Mutating an antibody against an Acidobacteriota decarboxylase domain protein

Target sequence: MYNSHVTKKRIYNKLAWLNELPREEAIYVFTECSGSQAWAEAMADARPFPMLEQLFTRAEEMANDTDFSQIEKRLAAVLER

Starting antibody Fv: VH: EVQLVQSGAEVKKPGASVKVSCKASGYTDTNGLDHWVRQAPGQGLEWIGGILLGYGGTYYRRKFQGRVTMTADTSTSTVYMELSSLRSEDTAVYYCARLGFFVYASDDDEDYWGQGTLVTVSS VL: DVQVTQSPSSLSASVGDRVTITCRSSQSFKYEYSVSGVSWYLHKPGKAPQLLIYDVYIRDSGVPDRFSGSGSGTDFTLTISSLQPEDFATYYCLQVFSMPLTFGQGTKVEIK

Predicted structure:
């Protein structure tokens, strides 16, 4: 899944890209993951994420009563694009 | 090629502060994370923290929180680590580093380490 | 915080020996999106640490092929297939998947 060096490097660069997006664009990307404007705004404002663990931990914390497993999969899909 | 050159050795008394510099030359990433690592005599390597260039932001190991401050001067490509309220157990060689494989790593996947700065804390 | 524990803490070996050093992290990456991030360093007194292996498996540029890395989950291994005189040093693993970054306590490889 994420075992090749090339794939991991690309994913790390994508996290950097996500951190660098203008706020409005980041909100659009994050909204795609959860469908929640409030969650997406909170995630955009929590940037930069220095590591993947911080990204997913914050995503889970802000999900509250939402099924995080779908958010996790969609967020992973953004990093893989 | 990136080179990291650190300031010279320091001798300090307990309770004082020390500020170690790390000047980068050659290729420099705008998104790089500068790490600080130390080794006390007879001990292993210990990560202290880091500072994210370009974005700003500092990340400190909890045991150093409140005593360490990392800053950068982008006009001189120099990063600083200041450690206050020094104790004898802070005697160590302090290294700055850019790690090759990490989020905000160098573009060439190579590590770059400073030569080390000995800080001696003695009464 | 993720802790990493190396084994053994020290060992004595002869030139030509096969040496195996292990590193165990206190936890693996929690999420399905798993990213292993263990690096191996060589450190000699008076010198900066030298990267040997990154991303668990990948030899750094110029590192001889007698050095290899393996592992997954919480268990990682550095192997030196045929120890050379320049390999007597202290070796560290570093986990780079969780902040704060943490080194293992080190493994000192001494000449027998």
């Amino acid at each position: 899944m994420y075992n090749s060096h090339v794939t991991k490097k690309r994913i790390y660069n994508k996290l950097a890209w996500l951190n660098e997006l203008p706020r409005e664009e980041a909100i659009y990307v994050f909204t795609e993951c959860s469908g929640s404007q409030a969650w997406a705004e909170a995630m955009a404002d929590a940037r930069p994420f220095p590591m993947l663990e911080q990204l997913f931990t914050r995503a889970e914390e802000m999900a509250n009563d939402t099924d995080f497993s779908q958010i996790e999969k969609r967020l992973a899909a953004v990093l893989e694009r | 090629e990136v080179q990291l050159v650190q300031s010279g050795a320091e001798v300090k008394k307990p309770g004082a502060s020390v500020k170690v510099s790390c000047k980068a030359s050659g290729y420099t990433d705008t998104n790089g994370l500068d790490h600080w690592v130390r080794q006390a005599p007879g001990q292993g390597l210990e990560w202290i923290g880091g500072i994210l260039l370009g974005y700003g932001g500092t990340y400190y190991r909890r045991k150093f929180q409140g005593r360490v401050t990392m800053t950068a001067d982008t006009s001189t490509s120099t990063v600083y680590m200041e450690l206050s309220s020094l104790r004898s157990e802070d005697t160590a060689v302090y290294y700055c580093a850019r790690l090759g494989f990490f989020v905000y790593a160098s573009d060439d996947d190579e590590d770059y380490w400073g030569q080390g700065t000995l800080v001696t804390v003695s009464s | 915080d993720v802790q990493v524990t190396q084994s053994p803490s020290s060992l004595s070996a002869s030139v030509g020996d096969r040496v195996t050093i292990t590193c165990r992290s206190s936890q693996s990456f929690k999420y399905e999106y798993s990213v292993s991030g263990v690096s191996w360093y060589l450190h000699k007194p008076g010198k900066a640490p030298q990267l040997l292996i990154y991303d668990v498996y990948i030899r750094d540029s110029g590192v001889p092929d007698r050095f290899s890395g393996s592992g997954s989950g919480t268990d990682f291994t550095l192997t030196i297939s045929s120890l050379q005189p320049e390999d007597f040093a202290t070796y560290y693993c570093l986990q780079v998947f969780s902040m704060p970054l943490t080194f293992g306590q080190g493994t000192k490889v001494e000449i027998k």

The target is an oxo-4-hydroxy-4-carboxy-5-ureidoimidazoline decarboxylase domain-containing protein from Acidobacteriota. The site includes a helical stretch bearing His5, Lys8, Lys9 and Tyr12, a nonpolar loop from Pro48 to Met51, and helices between Leu52 and Glu80 that mix hydrophobic and acidic side chains. All structures and outcomes here are computed predictions, not measurements.

Antibody residues are marked HC (heavy chain) or LC (light chain) and numbered sequentially along each chain. Unmarked residues belong to the target. Each variant is built on the current lead, initially the starting design.

What does HC p.Phe101Asn + LC p.Tyr31Leu + LC p.Phe97Arg do? HC Phe101 rests against His5, Lys8 and Tyr12. LC Tyr31 contacts Phe56, Phe68 and Glu72 and hydrogen-bonds to Thr57 and Glu60, while LC Phe97 grazes Met51 and Glu53.

The variant ranks far lower and cannot be placed reliably on the target. Losing two well-engaged aromatic rings is a plausible cause.

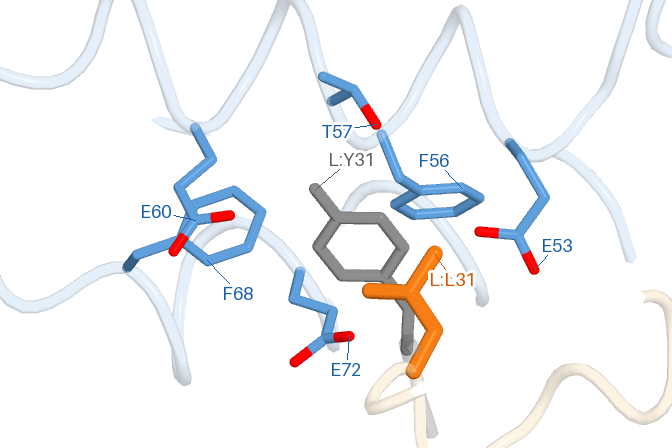
LC p.Tyr31Leu is shown near Phe56, Thr57, Glu60 and Phe68, with the old side chain gray, the new one orange and target residues blue. Only one of the repeated predictions is pictured each time, with dashes for its possible hydrogen bonds; the text goes by what most predictions agree on, which may be fewer bonds.

How does HC p.Val103Leu + HC p.Tyr104Met + LC p.Met99Trp fare? HC Val103 touches Tyr12, Leu15 and Pro50, HC Tyr104 meets Ala16 and hydrogen-bonds to Asn19, and LC Met99 lies on Pro50 and Met51.

These mutations are expected to reduce affinity. The new contacts are uncertain, though the two enlarged side chains may crowd the area around Pro50.

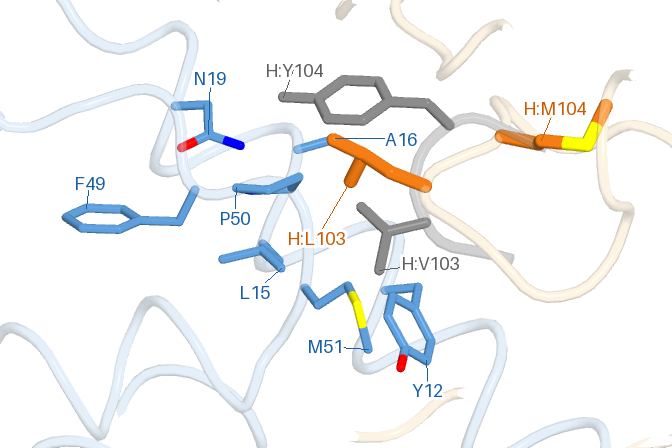
HC p.Val103Leu + HC p.Tyr104Met appears beside Tyr12, Leu15, Ala16, Asn19 and Pro50.

What follows from LC p.Ile58Val + LC p.Leu101Tyr, where the original residues contact His5 and Met51, respectively?

The pair ranks lower, with no dependable binding geometry. Valine may cover less of His5, or tyrosine may be too bulky beside Met51.

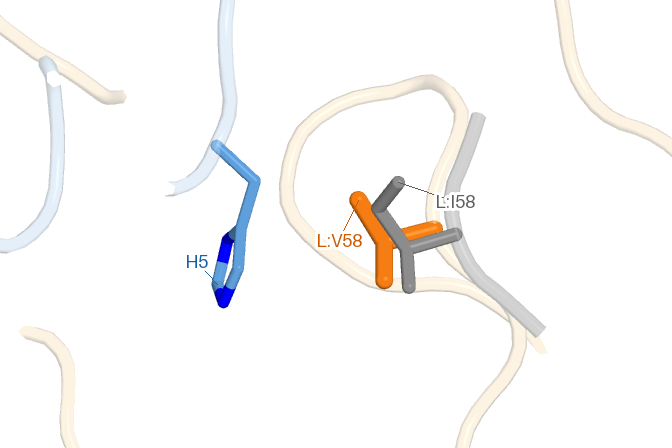
LC p.Ile58Val is shown by His5, with the variant overlaid on the earlier design's pose.

HC Tyr59 leans on Pro50, and LC Asp55 forms a salt bridge with Lys8. What is the effect of HC p.Tyr59Asp + LC p.Asp55Phe?

Predicted affinity falls, and the modelled complex is unreliable. The likely costs are a charge beside nonpolar proline and the removal of an acidic partner for Lys8.

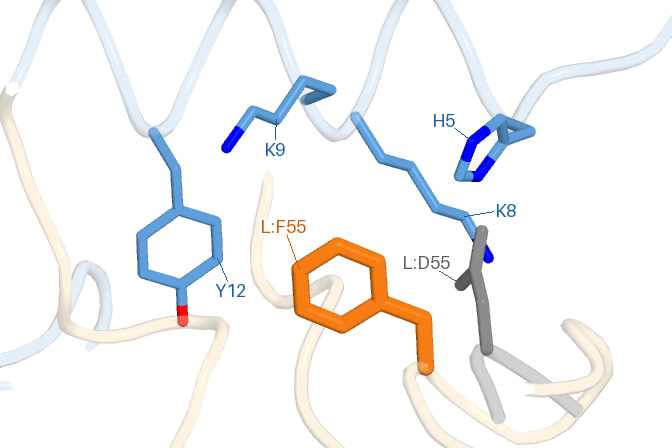
LC p.Asp55Phe is drawn with His5, Lys8, Lys9 and Tyr12.

Where does LC p.Asp55Glu + LC p.Ser98Asn rank? LC Asp55 pairs with Lys8, and LC Ser98 in CDR-L3 hydrogen-bonds to Glu53.

It ranks below the current lead. LC Glu55 still touches Lys8 but loses the salt bridge, while LC Asn98 rests on Glu53 and bonds to Gln54 instead. Although contacts appear elsewhere, the original polar pairings may depend on side-chain length.

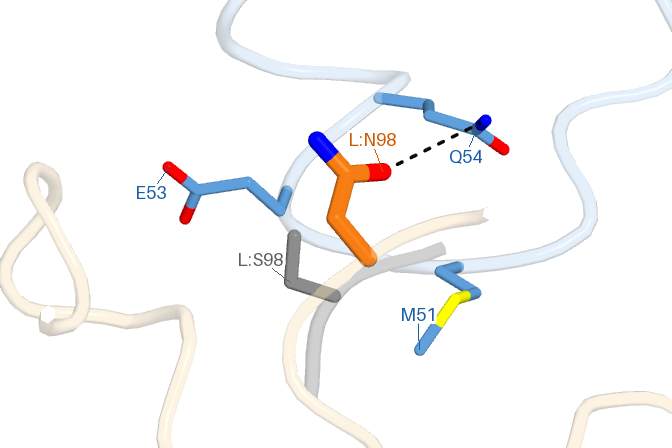
LC p.Ser98Asn appears with Met51, Glu53 and Gln54.

What happens with HC p.Tyr104Asn + LC p.Ser34Gly + LC p.Leu101Pro? HC Tyr104 engages Ala16 and Asn19, LC Ser34 has no consistent target partner, and LC Leu101 meets Met51.

The combination is expected to reduce affinity. None of the new residues holds a stable contact, and HC Val103 shifts from Tyr12 to Ala16. The smaller side chains probably leave gaps.

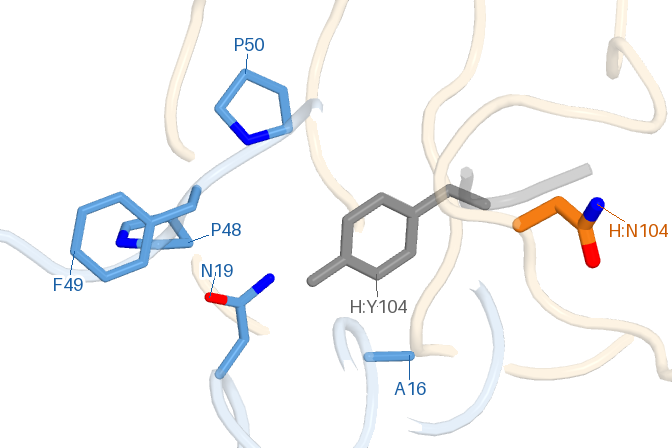
HC p.Tyr104Asn is shown near Ala16, Asn19 and Pro48.

How does HC p.Val103Ile + LC p.Asp55Tyr compare? The valine sits against Tyr12, Leu15 and Pro50, and the aspartate pairs with Lys8.

This variant ranks lower, and its placement is too uncertain to interpret. Tyrosine cannot supply the salt bridge, which may contribute.

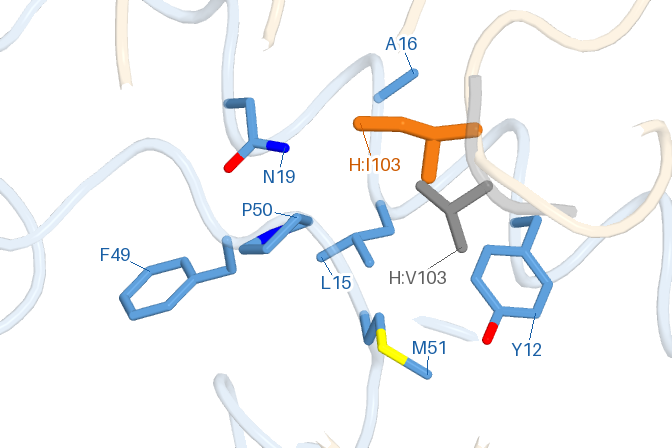
HC p.Val103Ile is drawn among Tyr12, Leu15, Ala16 and Pro50.

What comes of HC p.Asp109Trp + LC p.Lys30His + LC p.Asp55Phe? The original residues form salt bridges with Lys9, Glu60 and Lys8, respectively, and HC Asp109 also hydrogen-bonds to His5.

Reduced affinity is expected. HC Trp109 lies along both lysines and bonds to the His5 backbone, and LC Phe55 contacts His5 and Lys8. However, LC His30 and HC Phe101 disengage. The new aromatic packing apparently cannot replace the charge pairs and the lost ring contacts.

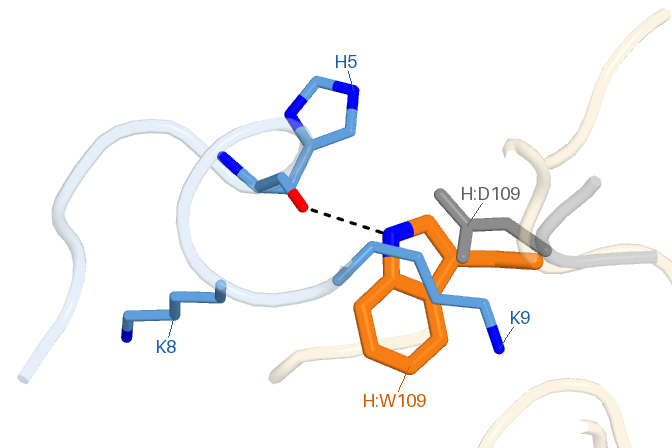
HC p.Asp109Trp appears by His5, Lys8 and Lys9, with the old binder overlaid on the new pose.

With LC Ile58 against His5 and LC Leu101 against Met51, what does LC p.Ile58Ser + LC p.Leu101Trp do?

It ranks far lower, without a trustworthy model of the complex. Serine may offer too little surface at one site and tryptophan too much at the other.

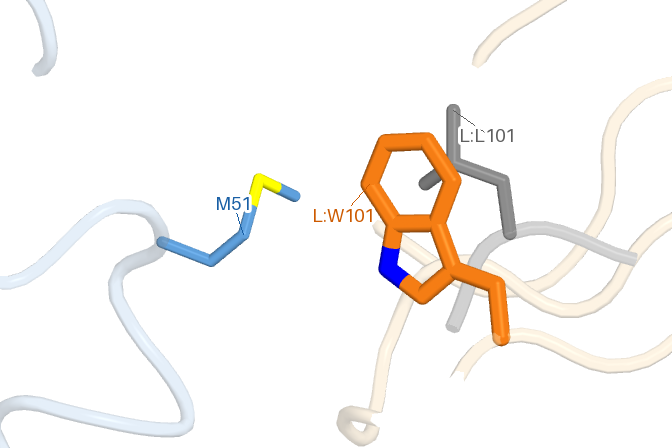
LC p.Leu101Trp is shown beside Met51.

What is predicted for HC p.Phe101Met + LC p.Tyr31Ile + LC p.Glu32Tyr? HC Phe101 covers His5, Lys8 and Tyr12, and LC Tyr31 engages Phe56, Thr57, Glu60, Phe68 and Glu72. LC Glu32 bonds through its backbone to Glu72, despite their like charges.

Affinity is expected to drop. No reliable contacts emerge, but losing the two rings may outweigh any relief of repulsion.

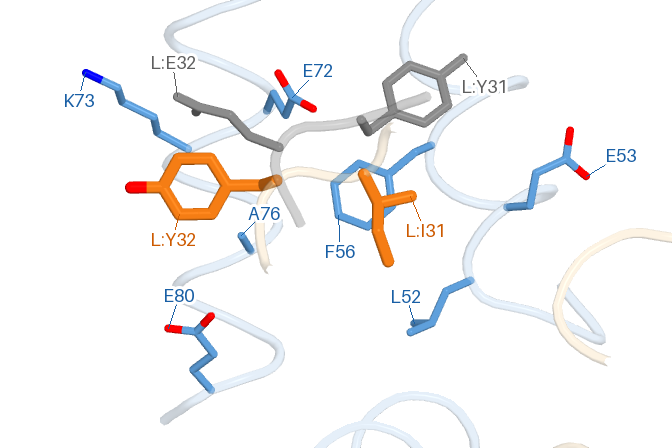
LC p.Tyr31Ile + LC p.Glu32Tyr is drawn with Phe56, Glu72, Lys73 and Ala76.

How does LC p.Ile58Asn + LC p.Ser98Val + LC p.Leu101Val fare? The original partners are His5, Glu53 and Met51, in that order.

The variant ranks lower. LC Asn58 and LC Val101 only skim their partners, and LC Val98 touches Glu53 without a hydrogen bond. CDR-L1 gains contacts with Glu53, but HC Phe101 loses its packing, suggesting a looser fit overall.

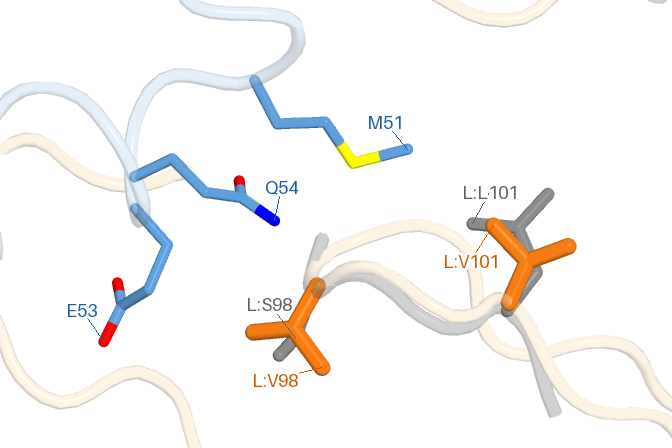
LC p.Ser98Val + LC p.Leu101Val appears near Met51, Glu53 and Gln54.

What does HC p.Phe102Tyr + LC p.Phe97Trp bring? HC Phe102 in CDR-H3 rests on Met51, and LC Phe97 in CDR-L3 brushes Met51 and Glu53.

This pair ranks higher and becomes the current lead. HC Tyr102 lightly touches Tyr12, and LC Trp97 keeps the same faint contacts. Elsewhere, LC Tyr33 gains a hydrogen bond to the Ala76 backbone and LC Val35 leaves Tyr12. These contacts do not clearly explain the gain.

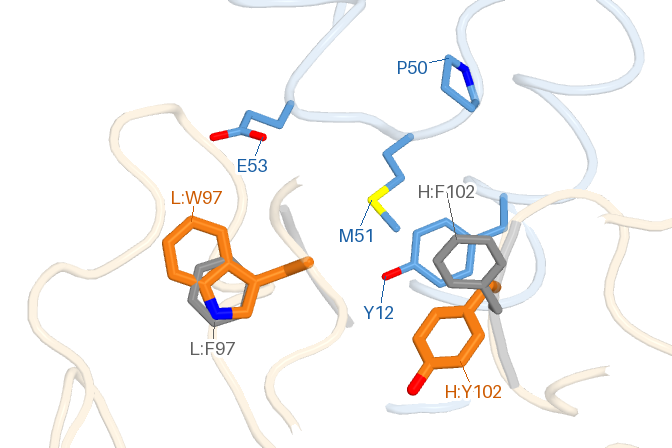
HC p.Phe102Tyr + LC p.Phe97Trp is shown with Tyr12, Pro50, Met51 and Glu53.

Where does HC p.Leu52Met + LC p.Met99Leu rank? HC Leu52 in CDR-H2 contacts Pro48. LC Met99 lies on Pro50 and Met51, with its backbone bonded to Glu53.

It is expected to enhance affinity, and both mutations join the current lead. The two positions keep their contacts, with HC Met52 adding Pro50 and LC Leu99 adding Gln54, although HC Tyr55 leaves Glu20. Fuller nonpolar coverage of the target loop is a likely reason.

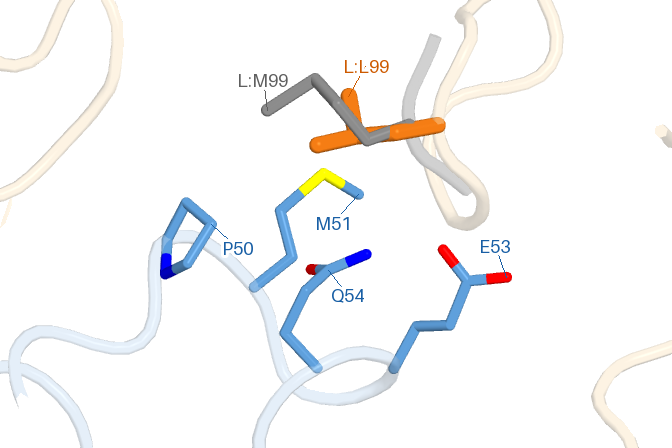
LC p.Met99Leu is drawn beside Pro50, Met51, Glu53 and Gln54.

What is the effect of HC p.Ala105Asp + LC p.Leu99Lys? The HC Ala105 backbone bonds to Asn13, while LC Leu99 contacts Pro50, Met51, Glu53 and Gln54.

The variant ranks far lower, and its binding mode is unresolved. Both mutations introduce charges that may be costly to bury, particularly against the nonpolar loop.

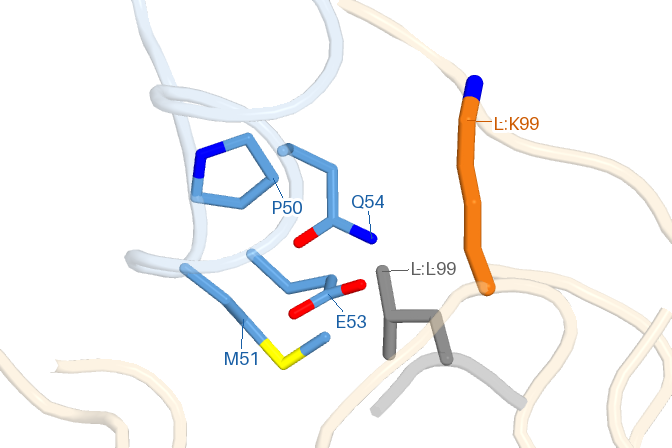
LC p.Leu99Lys appears with Pro50, Met51, Glu53 and Gln54.

In the current lead, HC Tyr55 rests on Pro48 and LC Ser34 grazes Lys8. What does HC p.Tyr55Phe + LC p.Ser34Asn change?

The ranking is essentially unchanged, so neither mutation is kept. HC Phe55 contacts Asn19 and Pro48, and LC Asn34 skims Tyr2, Asn3 and Lys8. The HC Tyr55 hydroxyl seems dispensable here.

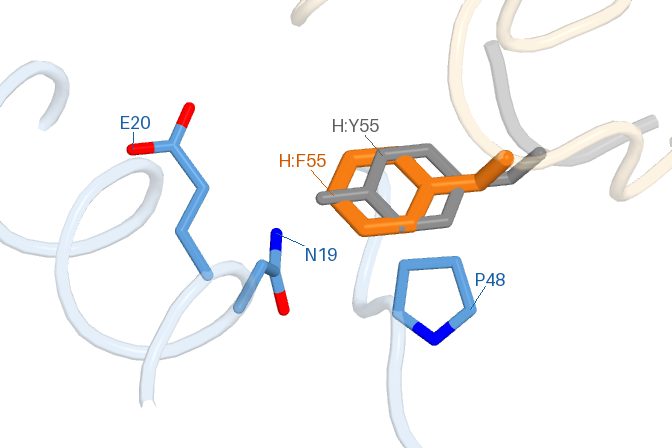
HC p.Tyr55Phe is shown near Asn19, Glu20 and Pro48.

How does HC p.Ser106Tyr + LC p.Val35Glu + LC p.Ser98Asn compare? HC Ser106 brushes Lys9 and Asn13, LC Val35 sits against Leu52, and LC Ser98 bonds to Glu53.

It is expected to reduce affinity sharply. HC Tyr106 grazes Lys9, and LC Asn98 again bonds to Gln54. LC Glu35 gains a salt bridge with Lys8, but neither it nor LC Phe29 now covers Leu52. That lost hydrophobic contact may matter more than the new charge pair.

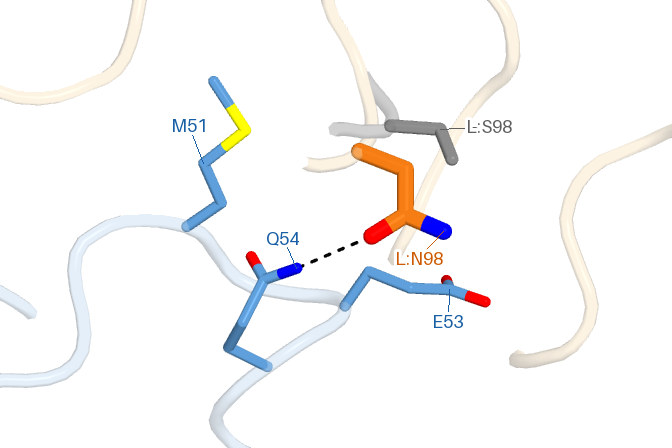
LC p.Ser98Asn is drawn alongside Met51, Glu53 and Gln54.

What happens with HC p.Tyr55Phe + LC p.Glu32Lys? HC Tyr55 touches Pro48, and LC Glu32 lies against the like-charged Glu72, bonding to it through the backbone.

The pair ranks far lower. HC Phe55 contacts Asn19, Glu20 and Pro48, and LC Lys32 keeps the backbone bond, but LC Tyr33 loses Glu80 and HC Phe101 loses Lys9. Because the HC mutation was tolerated in another pairing, LC Lys32 is the likelier cause, perhaps by shifting CDR-L1.

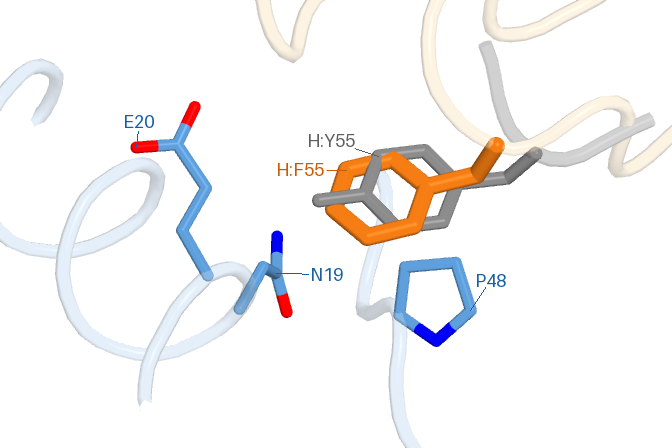
HC p.Tyr55Phe appears beside Asn19, Glu20 and Pro48.

What follows from HC p.Ser106Tyr + HC p.Asp108Glu + LC p.Tyr33Leu? Both HC residues skim Lys9, and HC Ser106 also brushes Asn13. LC Tyr33 contacts Ile11, Phe56, Ala76, Leu79 and Glu80, hydrogen-bonding to Glu80 and the Ala76 backbone.

This variant ranks higher and becomes the current lead. HC Tyr106 grazes Asn13, and HC Glu108 has no lasting contact. LC Leu33 gives up Leu79 and the hydrogen bonds but retains the other packing, while the LC Ser36 backbone gains a bond to Lys8. Leucine may let CDR-L1 settle better, though no mutation can be credited alone.

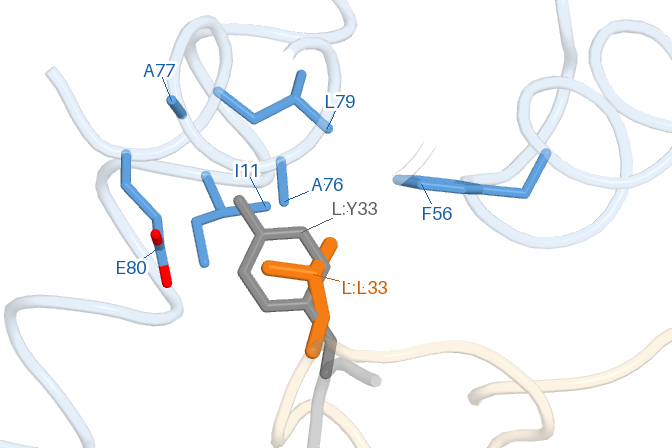
LC p.Tyr33Leu is shown among Ile11, Phe56, Ala76, Leu79 and Glu80.

The best design overall carries HC p.Leu52Met + HC p.Phe102Tyr + HC p.Ser106Tyr + HC p.Asp108Glu + LC p.Tyr33Leu + LC p.Phe97Trp + LC p.Met99Leu. It ranks far higher than the start, and its interface is predicted with confidence.

Final sequence: VH: EVQLVQSGAEVKKPGASVKVSCKASGYTDTNGLDHWVRQAPGQGLEWIGGIMLGYGGTYYRRKFQGRVTMTADTSTSTVYMELSSLRSEDTAVYYCARLGFYVYAYDEDEDYWGQGTLVTVSS VL: DVQVTQSPSSLSASVGDRVTITCRSSQSFKYELSVSGVSWYLHKPGKAPQLLIYDVYIRDSGVPDRFSGSGSGTDFTLTISSLQPEDFATYYCLQVWSLPLTFGQGTKVEIK

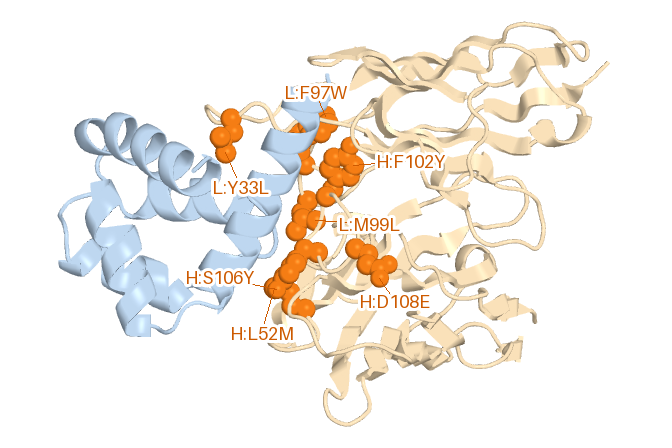
The whole final complex shows the target in pale blue, the binder in pale orange and side chains that differ from the start as orange spheres.

For this target, the predictions favor aromatic rings at HC 101, against His5, Lys8, Lys9 and Tyr12, and at LC 31, against Phe56 and Phe68. They favor aliphatic side chains at LC 33 and LC 35, near Ile11. The Pro48 to Met51 loop is best covered by methionine at HC 52, rings at HC 55 and HC 59, and leucines at LC 99 and LC 101. The preferred polar pairs are HC Asp109 with Lys9, LC Asp55 with Lys8, LC Lys30 with Glu60 and LC Ser98 with Glu53.

The predictions disfavor replacing LC Asp55 or LC Ser98, shrinking LC Ile58, resizing LC Leu101, and placing lysine at LC 32 or LC 99 or glutamate at LC 35. Since every variant combines mutations, each of these single-position preferences remains an inference.